# Designing a helical minibinder against NsrR

The site on the bacterial HTH-type transcriptional regulator NsrR is a largely polar surface of helices and loops, with positive and negative charges close together and only scattered hydrophobic side chains. A binder has to bury enough nonpolar area to hold on, while replacing the hydrogen bonds that the polar groups would otherwise make with water.

Target sequence: MQFTHFTDYSLRTLIYLGARQDRLATISEIAESYGISQSHLTKVVHQLANRGYIQTTRGKGGGIRLAHSPQLINIGAVVRDMEENINLVECFNPNNQSCPLLPGCTLKSVLATARKNFFDTLNRYTLADLLTNQTSLNKMFDLKEPAQKN

Starting design, a 92-residue minibinder: GMDRLLERLFAILRRAIARIRRRGTPERMRRLERLYRELRRVARRDLDRGYKIVREMFNVFAKIMSEEEYERFHREVMRVLYAIDRERRRRQ

Structure prediction before any mutation:
């Protein structure tokens, strides 16, 4: 089982922005850091902005940044928002009720429990929990350590 | 400003604690009261620690409230936390 590229790229974008809170970041630099398509990332950024996870600024010196502190960005919420219509089986789709087992189906019940447990796990984590090794992230993204100031 | 937002957060949490007082176990209610007092002590000086305390309170509220009640409550608190976070970022 695999997230769509869209969800994967969404989480990666948030991690990059979490590591780069000192300045606005561009789509180009994020795409370059991960070696992924700018066209896909543009769609991801647009949806993240629509969902309120990031803010965009137009013009010279513009870019993108997190809309909230990493501690307030729930990983389970991000996955649910970006993985629209995660149906493990056809019968989870209310528009597709053709399975003859549906009334009292034990398989559907077991899989619904599994999906709930999956999101219960993700709901326990925030973006801040994924940013626990700032030194490694700085090295991976070629980021400079922030200047310390009182 | 920030003081008004923090007092709104405190008021929402205090009312929620009162609403569930007879539904929670004594241990859970004592934990919520301790977390609330700590939140009031630290939030003005250390918002990141305040966010962690609210997250702990969410975990306890979720064990006491029904799913519908918790979701409405969680949304209400998060709207204020987002406003607090925006105010902090604006002042920095």
């Amino acid at each position: 089982m695999q997230f769509t590229h869209f969800t994967d790229y969404s989480l990666r974008t948030l991690i990059y922005l979490g590591a780069r809170q000192d300045r606005l970041a561009t789509i180009s630099e994020i795409a370059e850091s991960y070696g992924i398509s700018q066209s896909h990332l543009t769609k991801v950024v647009h949806q993240l902005a629509n969902r309120g996870y990031i803010q965009t600024t137009r013009g010279k010196g513009g870019g993108i940044r997190l809309a909230h502190s990493p501690q307030l960005i729930n990983i389970g919420a991000v996955v649910r928002d970006m993985e629209e219509n995660i149906n493990l089986v056809e019968c989870f789709n209310p528009n597709n009720q053709s399975c003859p087992l549906l009334p009292g189906c034990t398989l559907k019940s077991v899989l619904a429990t599994a999906r709930k447990n999956f999101f219960d796990t993700l709901n326990r984590y925030t973006l801040a929990d994924l940013l626990t090794n700032q030194t490694s992230l700085n090295k991976m993204f070629d980021l400079k350590e922030p200047a310390q100031k009182n | 400003g920030m003081d008004r937002l923090l007092e709104r957060l405190f008021a929402i949490l205090r009312r929620a604690i009162a609403r569930i007082r007879r539904r929670g176990t004594p241990e859970r209610m004592r934990r919520l009261e301790r977390l609330y007092r700590e939140l009031r002590r630290v939030a003005r000086r250390d918002l990141d620690r305040g966010y962690k305390i609210v997250r702990e309170m969410f975990n306890v509220f979720a064990k006491i409230m029904s799913e519908e009640e918790y979701e409405r409550f969680h949304r209400e608190v998060m709207r204020v936390l987002y406003a607090i976070d925006r105010e902090r970022r604006r002042r920095q």

All structures and binding outcomes here come from prediction, and none has been measured. Each variant is built on the current lead, the best design up to that point, and compared with it. The first lead is the starting design, which has no reliably modelled position on the target.

## 1. L81F

Leu81, in the binder's helix 4, becomes a larger, aromatic phenylalanine. With the lead's pose uncertain, the leucine has no contacts to assign. The mutation is predicted to be harmless but brings no gain, and is not kept. Phe81 only grazes the target's Leu72, probably burying too little surface to matter.

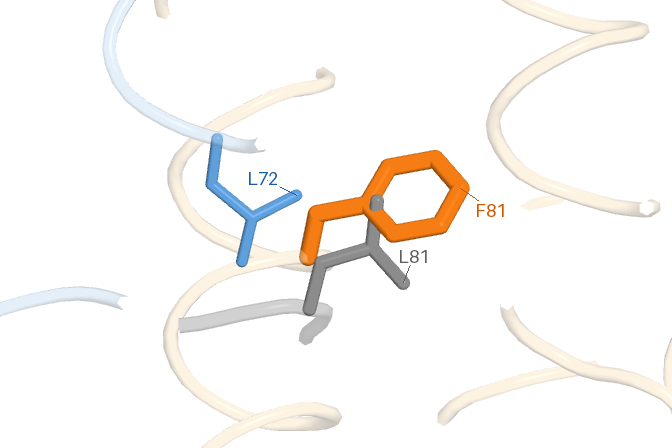
L81F beside the target's Leu72, with the old side chain in gray, the new one in orange and target residues in blue. These views use one predicted model apiece and draw its polar contacts as dashes; the text follows the consensus of the predictions, so the two can differ.

## 2. Y51K + R88Q

The binder's Tyr51 in helix 3 trades its ring for a positive charge, and Arg88 in helix 4 becomes neutral. Neither has an established partner. Predicted affinity falls, and the starting design stays. The variant also lacks a dependable pose, so contacts cannot show which mutation is responsible.

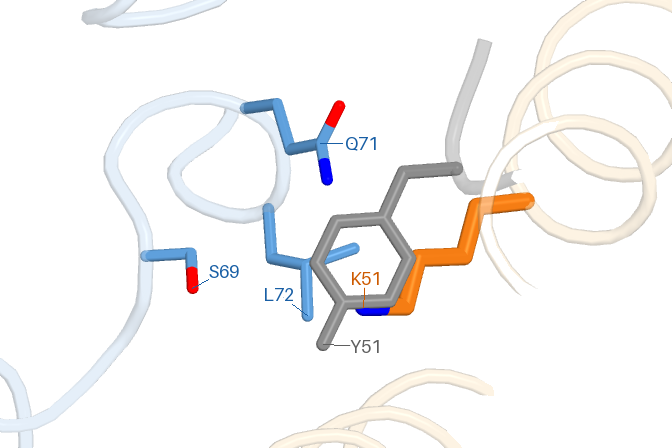
Y51K with the target's Ser69, Gln71 and Leu72.

## 3. L81F + Y82E

The phenylalanine at binder position 81 returns, now with an acid replacing the neighboring Tyr82. Neither original residue has defined contacts. This pair is inferior by the score and is dropped. No convincing pose emerges. Since L81F alone is neutral, the glutamate is the likelier cause, though the two may interact.

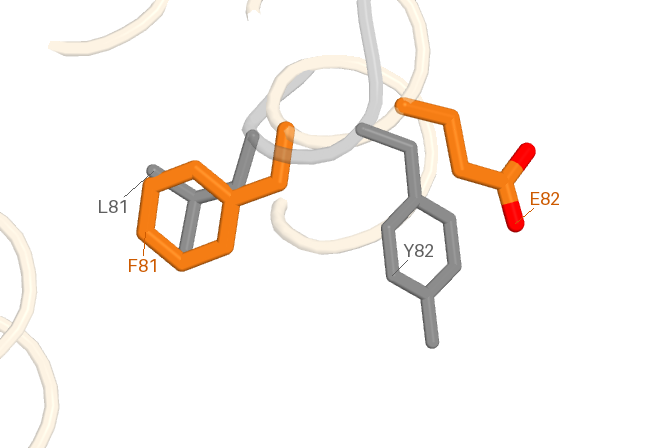
L81F + Y82E, with the old binder laid onto the new pose and no target residue near enough to draw.

## 4. Y82Q

The binder's Tyr82, still without a known partner, becomes glutamine, which is polar but uncharged. The result is a predicted loss, and the lead is unchanged. The complex remains poorly defined. With glutamate and glutamine both faring badly, removing the ring may matter more than adding a charge.

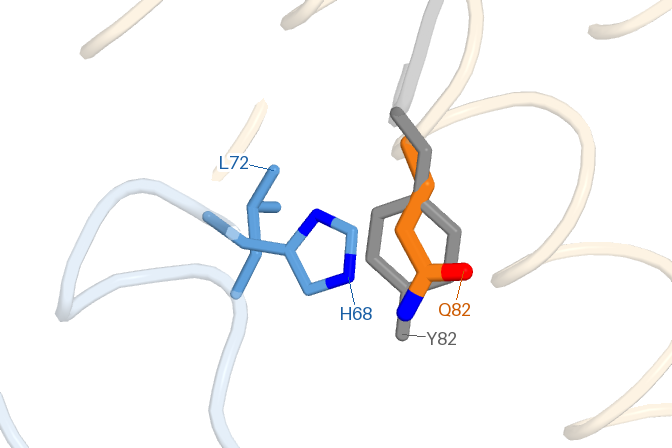
Y82Q with the target's His68 and Leu72.

## 5. D48N + D85Q

Amides replace two binder acids, Asp48 in helix 3 and Asp85 in helix 4, neither of which can yet be placed against the target. Together the mutations are predicted to be harmful, and they are set aside. The binder again finds no settled position, leaving no contacts to explain the loss.

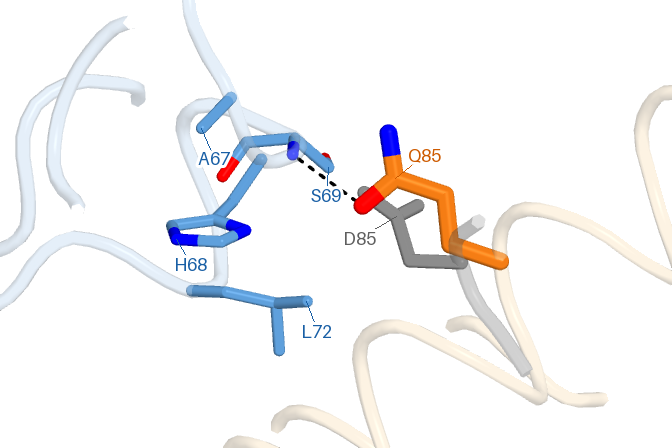
D85Q with the target's Ala67, His68, Ser69 and Leu72.

## 6. Y82W

Tryptophan replaces the binder's Tyr82, whose contacts are undefined, offering a broader ring system with an NH donor. Predicted affinity rises sharply, and this variant becomes the current lead.

The binder now adopts a confident pose. Trp82 lies against the target's Tyr53, His68 and Leu72 and hydrogen-bonds to the Leu72 backbone. The indole probably anchors the complex by covering a nonpolar patch while satisfying a backbone carbonyl at its edge.

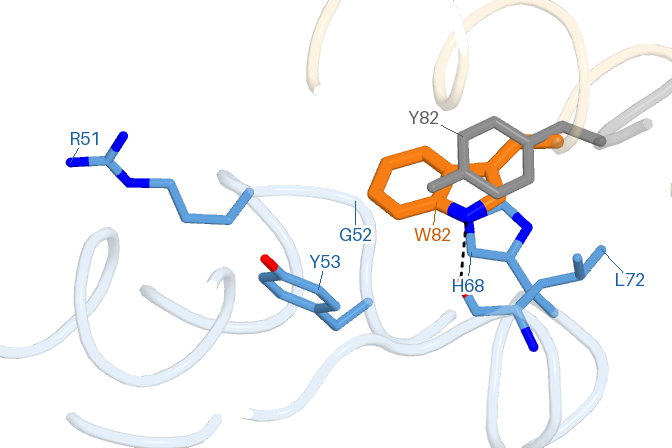
Y82W among the target's Arg51, Gly52, Tyr53, His68 and Leu72.

## 7. Y51F + R75K

The binder's Tyr51, which rests on the target's Gln71 and Leu72, loses its hydroxyl. Arg75 in helix 4, in marginal contact with the target's Asp81, becomes lysine. Predicted affinity is essentially unchanged, so neither mutation is adopted. Phe51 keeps the same packing, and Lys75 only brushes Asp81. The tyrosine's ring seems to count for more than its hydroxyl.

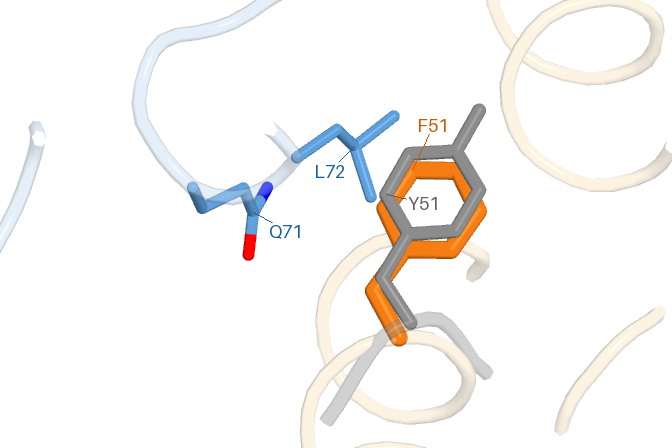
Y51F with the target's Gln71 and Leu72.

## 8. D85E

The binder's Asp85 hydrogen-bonds to the side chain and backbone of the target's Ser69 and packs against Leu72. Glutamate keeps the charge and adds a methylene. The variant is inferior by the score, and aspartate stays. Glu85 still meets Leu72 but loses the bonds to Ser69, suggesting that in this lead the longer chain carries the carboxylate out of position.

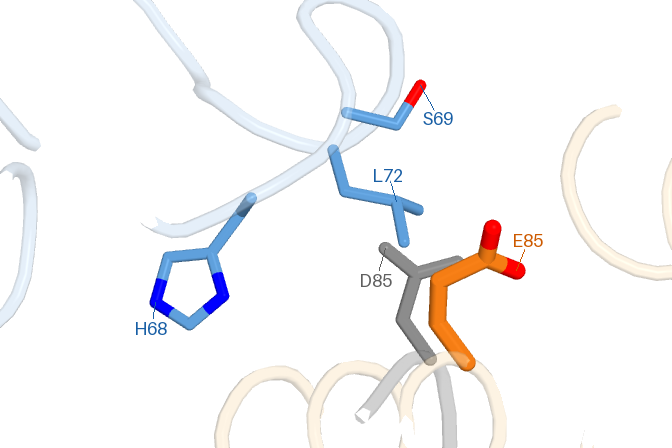
D85E with the target's His68, Ser69 and Leu72.

## 9. N59Q + M78L + R89F

Asn59, in the binder's helix 3, just reaches the target's Arg124. In helix 4, Met78 packs against the target's Leu72, and Arg89 skims Ala67, His68 and Ser69. Replacing them with glutamine, leucine and phenylalanine brings neither a predicted gain nor a loss, and the lead stands.

Each new residue makes only glancing contact: Gln59 with Arg124, Leu78 with Leu72, Asn74 and Ala77, and Phe89 with Ser69. The binder's Glu67 gains packing on the target's Lys116, while its Arg55 leaves Thr126 and its Glu71 loses a salt bridge to Arg80. These shifts may roughly cancel.

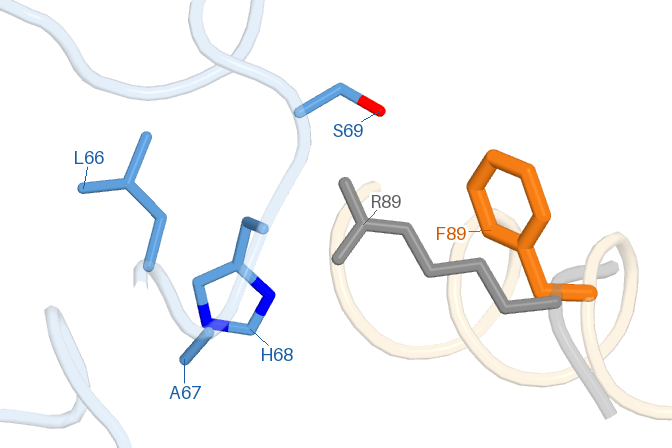
R89F with the target's Leu66, Ala67, His68 and Ser69.

## 10. W82F

The binder's Trp82 covers the target's Tyr53, His68 and Leu72 and bonds to the Leu72 backbone. Phenylalanine is also aromatic, but smaller and without a donor. A large predicted loss follows, and tryptophan is retained.

The pose is no longer reliable. Since tyrosine also fails to establish one, an aromatic ring alone appears insufficient. The indole's size, its NH or both probably make the difference.

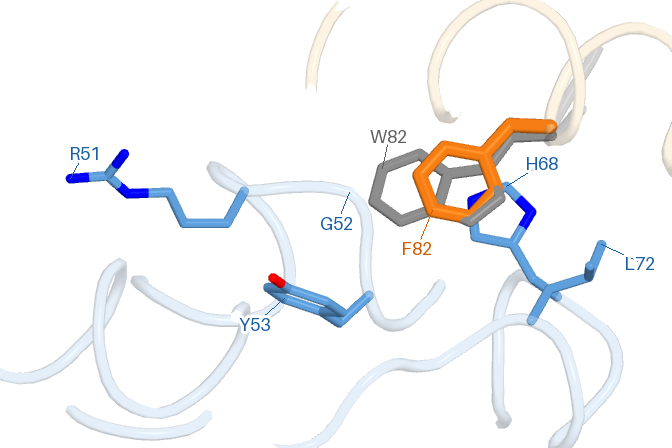
W82F among the target's Arg51, Gly52, Tyr53, His68 and Leu72.

## 11. Y51V + D85Q

Valine replaces the binder's Tyr51, which packs on the target's Gln71 and Leu72. Glutamine replaces Asp85, which bonds to the target's Ser69 and also leans on Leu72. Predicted affinity falls steeply, and the pair is discarded. The binder loses its defined placement. Both mutations disturb packing around Leu72, a plausible cause, but their shares cannot be separated.

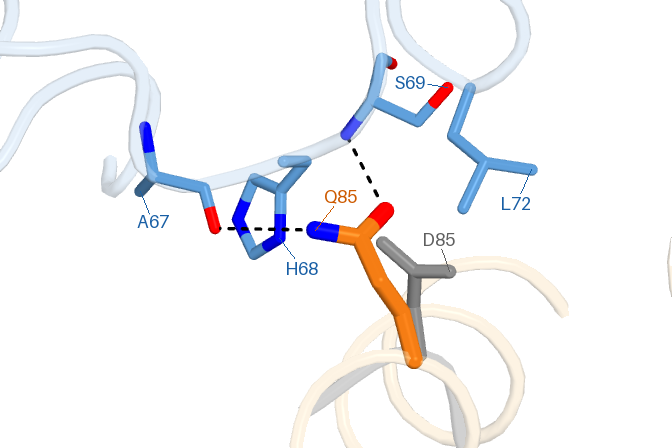
D85Q with the target's Ala67, His68, Ser69 and Leu72.

## 12. A16G + D48R + H74F

Ala16, in the binder's helix 1, has no persistent target contact and becomes glycine. Asp48, hydrogen-bonded to the target's Gln71, reverses its charge. His74 in helix 4, packed against the target's Asn74, becomes phenylalanine. The combination is superior by the score, and all three mutations enter the lead.

Gly16 stays out of contact, Arg48 only grazes Gln71, and Phe74 keeps the packing on Asn74. The binder's Arg88 gains a hydrogen bond to the target's Ser69, while its Arg75 comes near the like-charged target Arg51. A less polar ring at position 74 may be easier to bury, but the contacts give no clear explanation and no mutation can be credited alone.

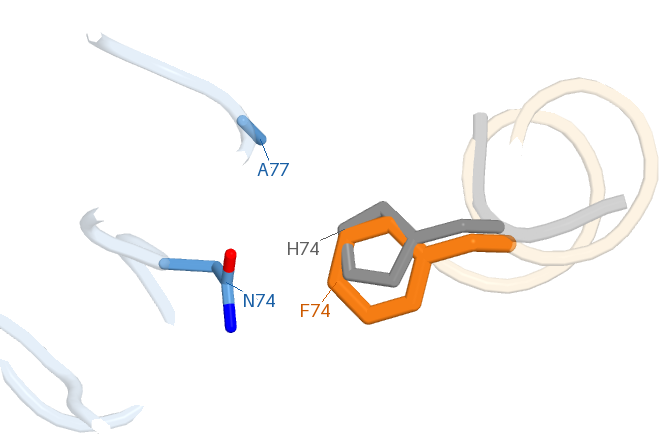
H74F with the target's Asn74 and Ala77.

## 13. M78Q + D85E

The binder's Met78, packed on the target's Leu72, becomes glutamine. Asp85, which bonds to the target's Ser69 and touches Leu72, is again lengthened to glutamate. The pair is predicted to be helpful and is carried forward.

Gln78 makes only slight contact with the target's Ala77. Glu85 hydrogen-bonds to His68 and the Ser69 backbone, and packs along His68, Ser69 and Leu72. Elsewhere, the binder's Ala62 backbone bonds to the target's Lys116, and its Tyr70 settles on Asn123. Its Arg75 leaves the target's Arg51 and bonds to the Ala77 backbone. The binder gives up Leu81's packing on Leu72 and Arg88's bond to Ser69.

D85E alone is a predicted loss in variant 8, so its value seems to depend on context. M78Q or the mutations from variant 12 may let the helix sit where the longer acid fits.

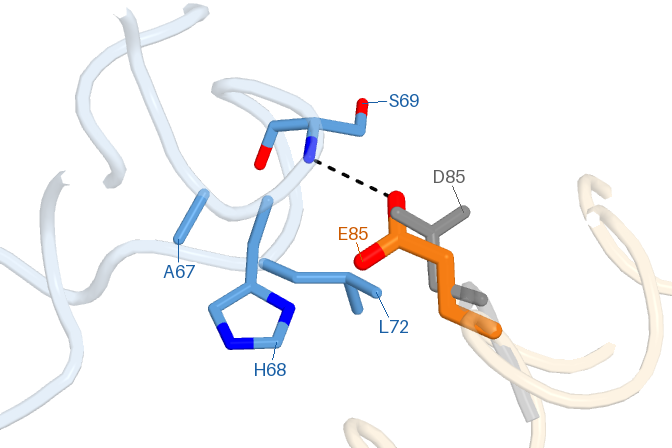
D85E with the target's Ala67, His68, Ser69 and Leu72.

## 14. A11G + Y51F + R88A

The binder's Ala11 in helix 1 and Arg88, neither in lasting contact with the target, become smaller. Tyr51, on the target's Gln71 and Leu72, again becomes phenylalanine. The set is predicted to be harmless but no better, and is not kept. Gly11 and Ala88 make no steady contact, Phe51 preserves the packing, and Glu85 adds a bond to the target's Ser69. The hydroxyl again looks dispensable.

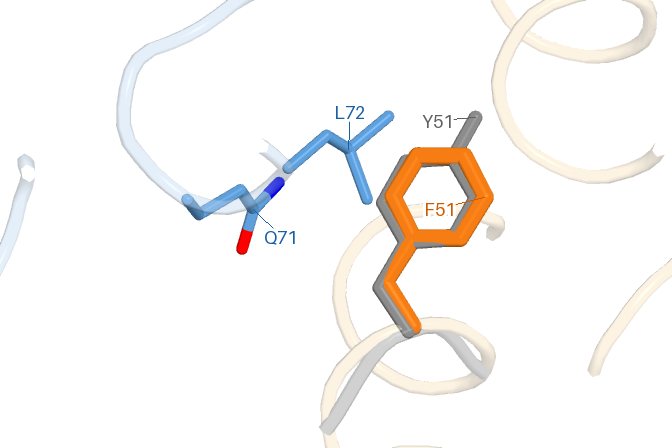
Y51F with the target's Gln71 and Leu72.

## 15. R55N + K63D

Arg55, in the binder's helix 3, forms a salt bridge with the target's Asp129 and a hydrogen bond to the Arg124 backbone. It becomes asparagine, while Lys63, with no regular partner, becomes aspartate. This variant is far inferior by the score, and the lead holds.

Asn55 merely brushes the target's Thr126. Asp63 pairs with the target's Arg124, and the binder's Arg48, Phe74 and Leu81 pick up contacts. However, its Glu67 loses a salt bridge to Arg80, and its Glu85 lets go of His68. The new charge pair apparently cannot offset losses spread across the interface.

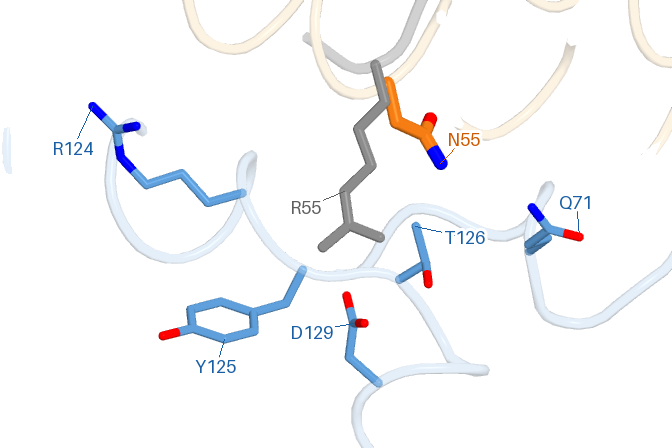
R55N with the target's Gln71, Arg124, Tyr125, Thr126 and Asp129.

## 16. Y51F + R55N

The binder's Tyr51, against the target's Gln71 and Leu72, becomes phenylalanine, and Arg55, linked to the target's Arg124 and Asp129, becomes asparagine. Predicted affinity falls, so neither is retained.

Phe51 packs as before, but Asn55 only skims Gln71 and Thr126. The binder's Arg48 and Phe74 gain contacts, while its Glu67 loses the bridge to the target's Arg80 and its Arg75 drifts near that same positive charge. Since Y51F appears in two neutral variants, R55N is the likelier cause.

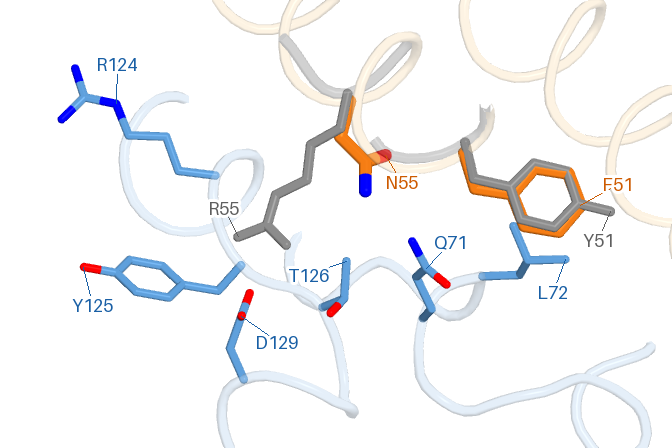
Y51F + R55N with the target's Gln71, Leu72, Arg124, Tyr125, Thr126 and Asp129.

## 17. R55N

Here the only mutation is at the binder's Arg55, the partner of the target's Asp129 and Arg124 backbone. Asparagine is predicted to be harmful, and arginine stays.

Asn55 makes faint contact with the target's Asn74, Asn123 and Arg124. The binder's Glu85 loses its hold on His68 and the Ser69 backbone, although Arg48 and Phe74 again gain contacts. Asparagine probably lacks the reach and charge to replace arginine. The steeper predicted loss in variant 15 suggests that K63D adds a cost in that pairing.

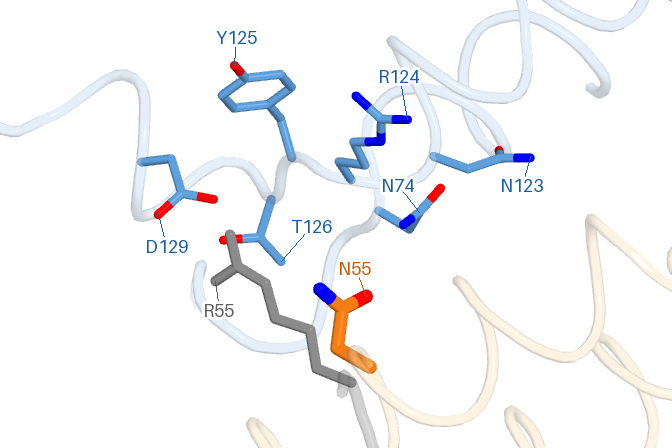
R55N with the target's Asn74, Asn123, Arg124, Tyr125, Thr126 and Asp129.

## The final design and what the predictions favor

The best design is variant 13, carrying A16G + D48R + H74F + M78Q + Y82W + D85E. It is far superior to the start by the score, and its interface is modelled with confidence.

Final sequence: GMDRLLERLFAILRRGIARIRRRGTPERMRRLERLYRELRRVARRDLRRGYKIVREMFNVFAKIMSEEEYERFFREVQRVLWAIERERRRRQ

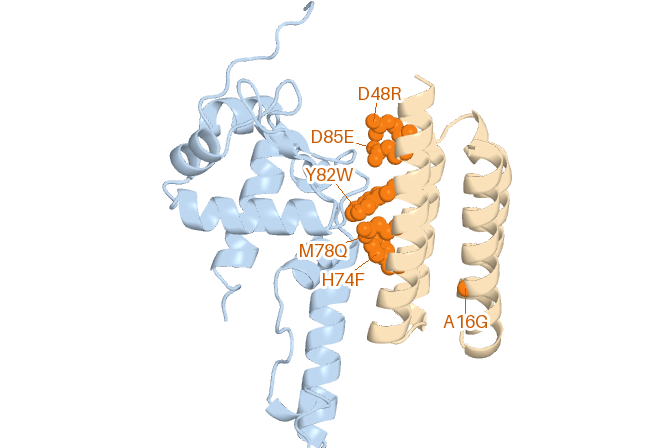
The whole final complex, with the target in pale blue, the binder in pale orange and side chains that differ from the start as orange spheres.

Helices 3 and 4 of the binder carry the interface. Above all, the predictions favor tryptophan at position 82, packed against the target's Gly52, Tyr53, His68 and Leu72 and bonded to the Leu72 backbone. They also favor the long, positive Arg55, which reaches the target's Asp129 and Arg124 backbone. Binder position 51 accepts tyrosine or phenylalanine over Gln71 and Leu72. Position 85 suits an acid facing His68 and Ser69, with the preferred length depending on the surrounding sequence.

The remaining contacts are modelled but not tested singly. The binder's Glu67 pairs with the target's Arg80 and Arg115, Glu71 with Arg80, and Arg75 with Asp81. Its Tyr70 and Phe74 rest on the target's Asn123 and Asn74. Its Arg75 and Arg89 bond to the target backbone at Ala77 and Ala67, and its own backbone at Ala62 bonds to Lys116.

The predictions argue against smaller side chains at binder position 82 and against asparagine at 55, especially with aspartate at 63. Lysine or valine at 51 and glutamine at 85 also look best avoided, although each appears only alongside another mutation.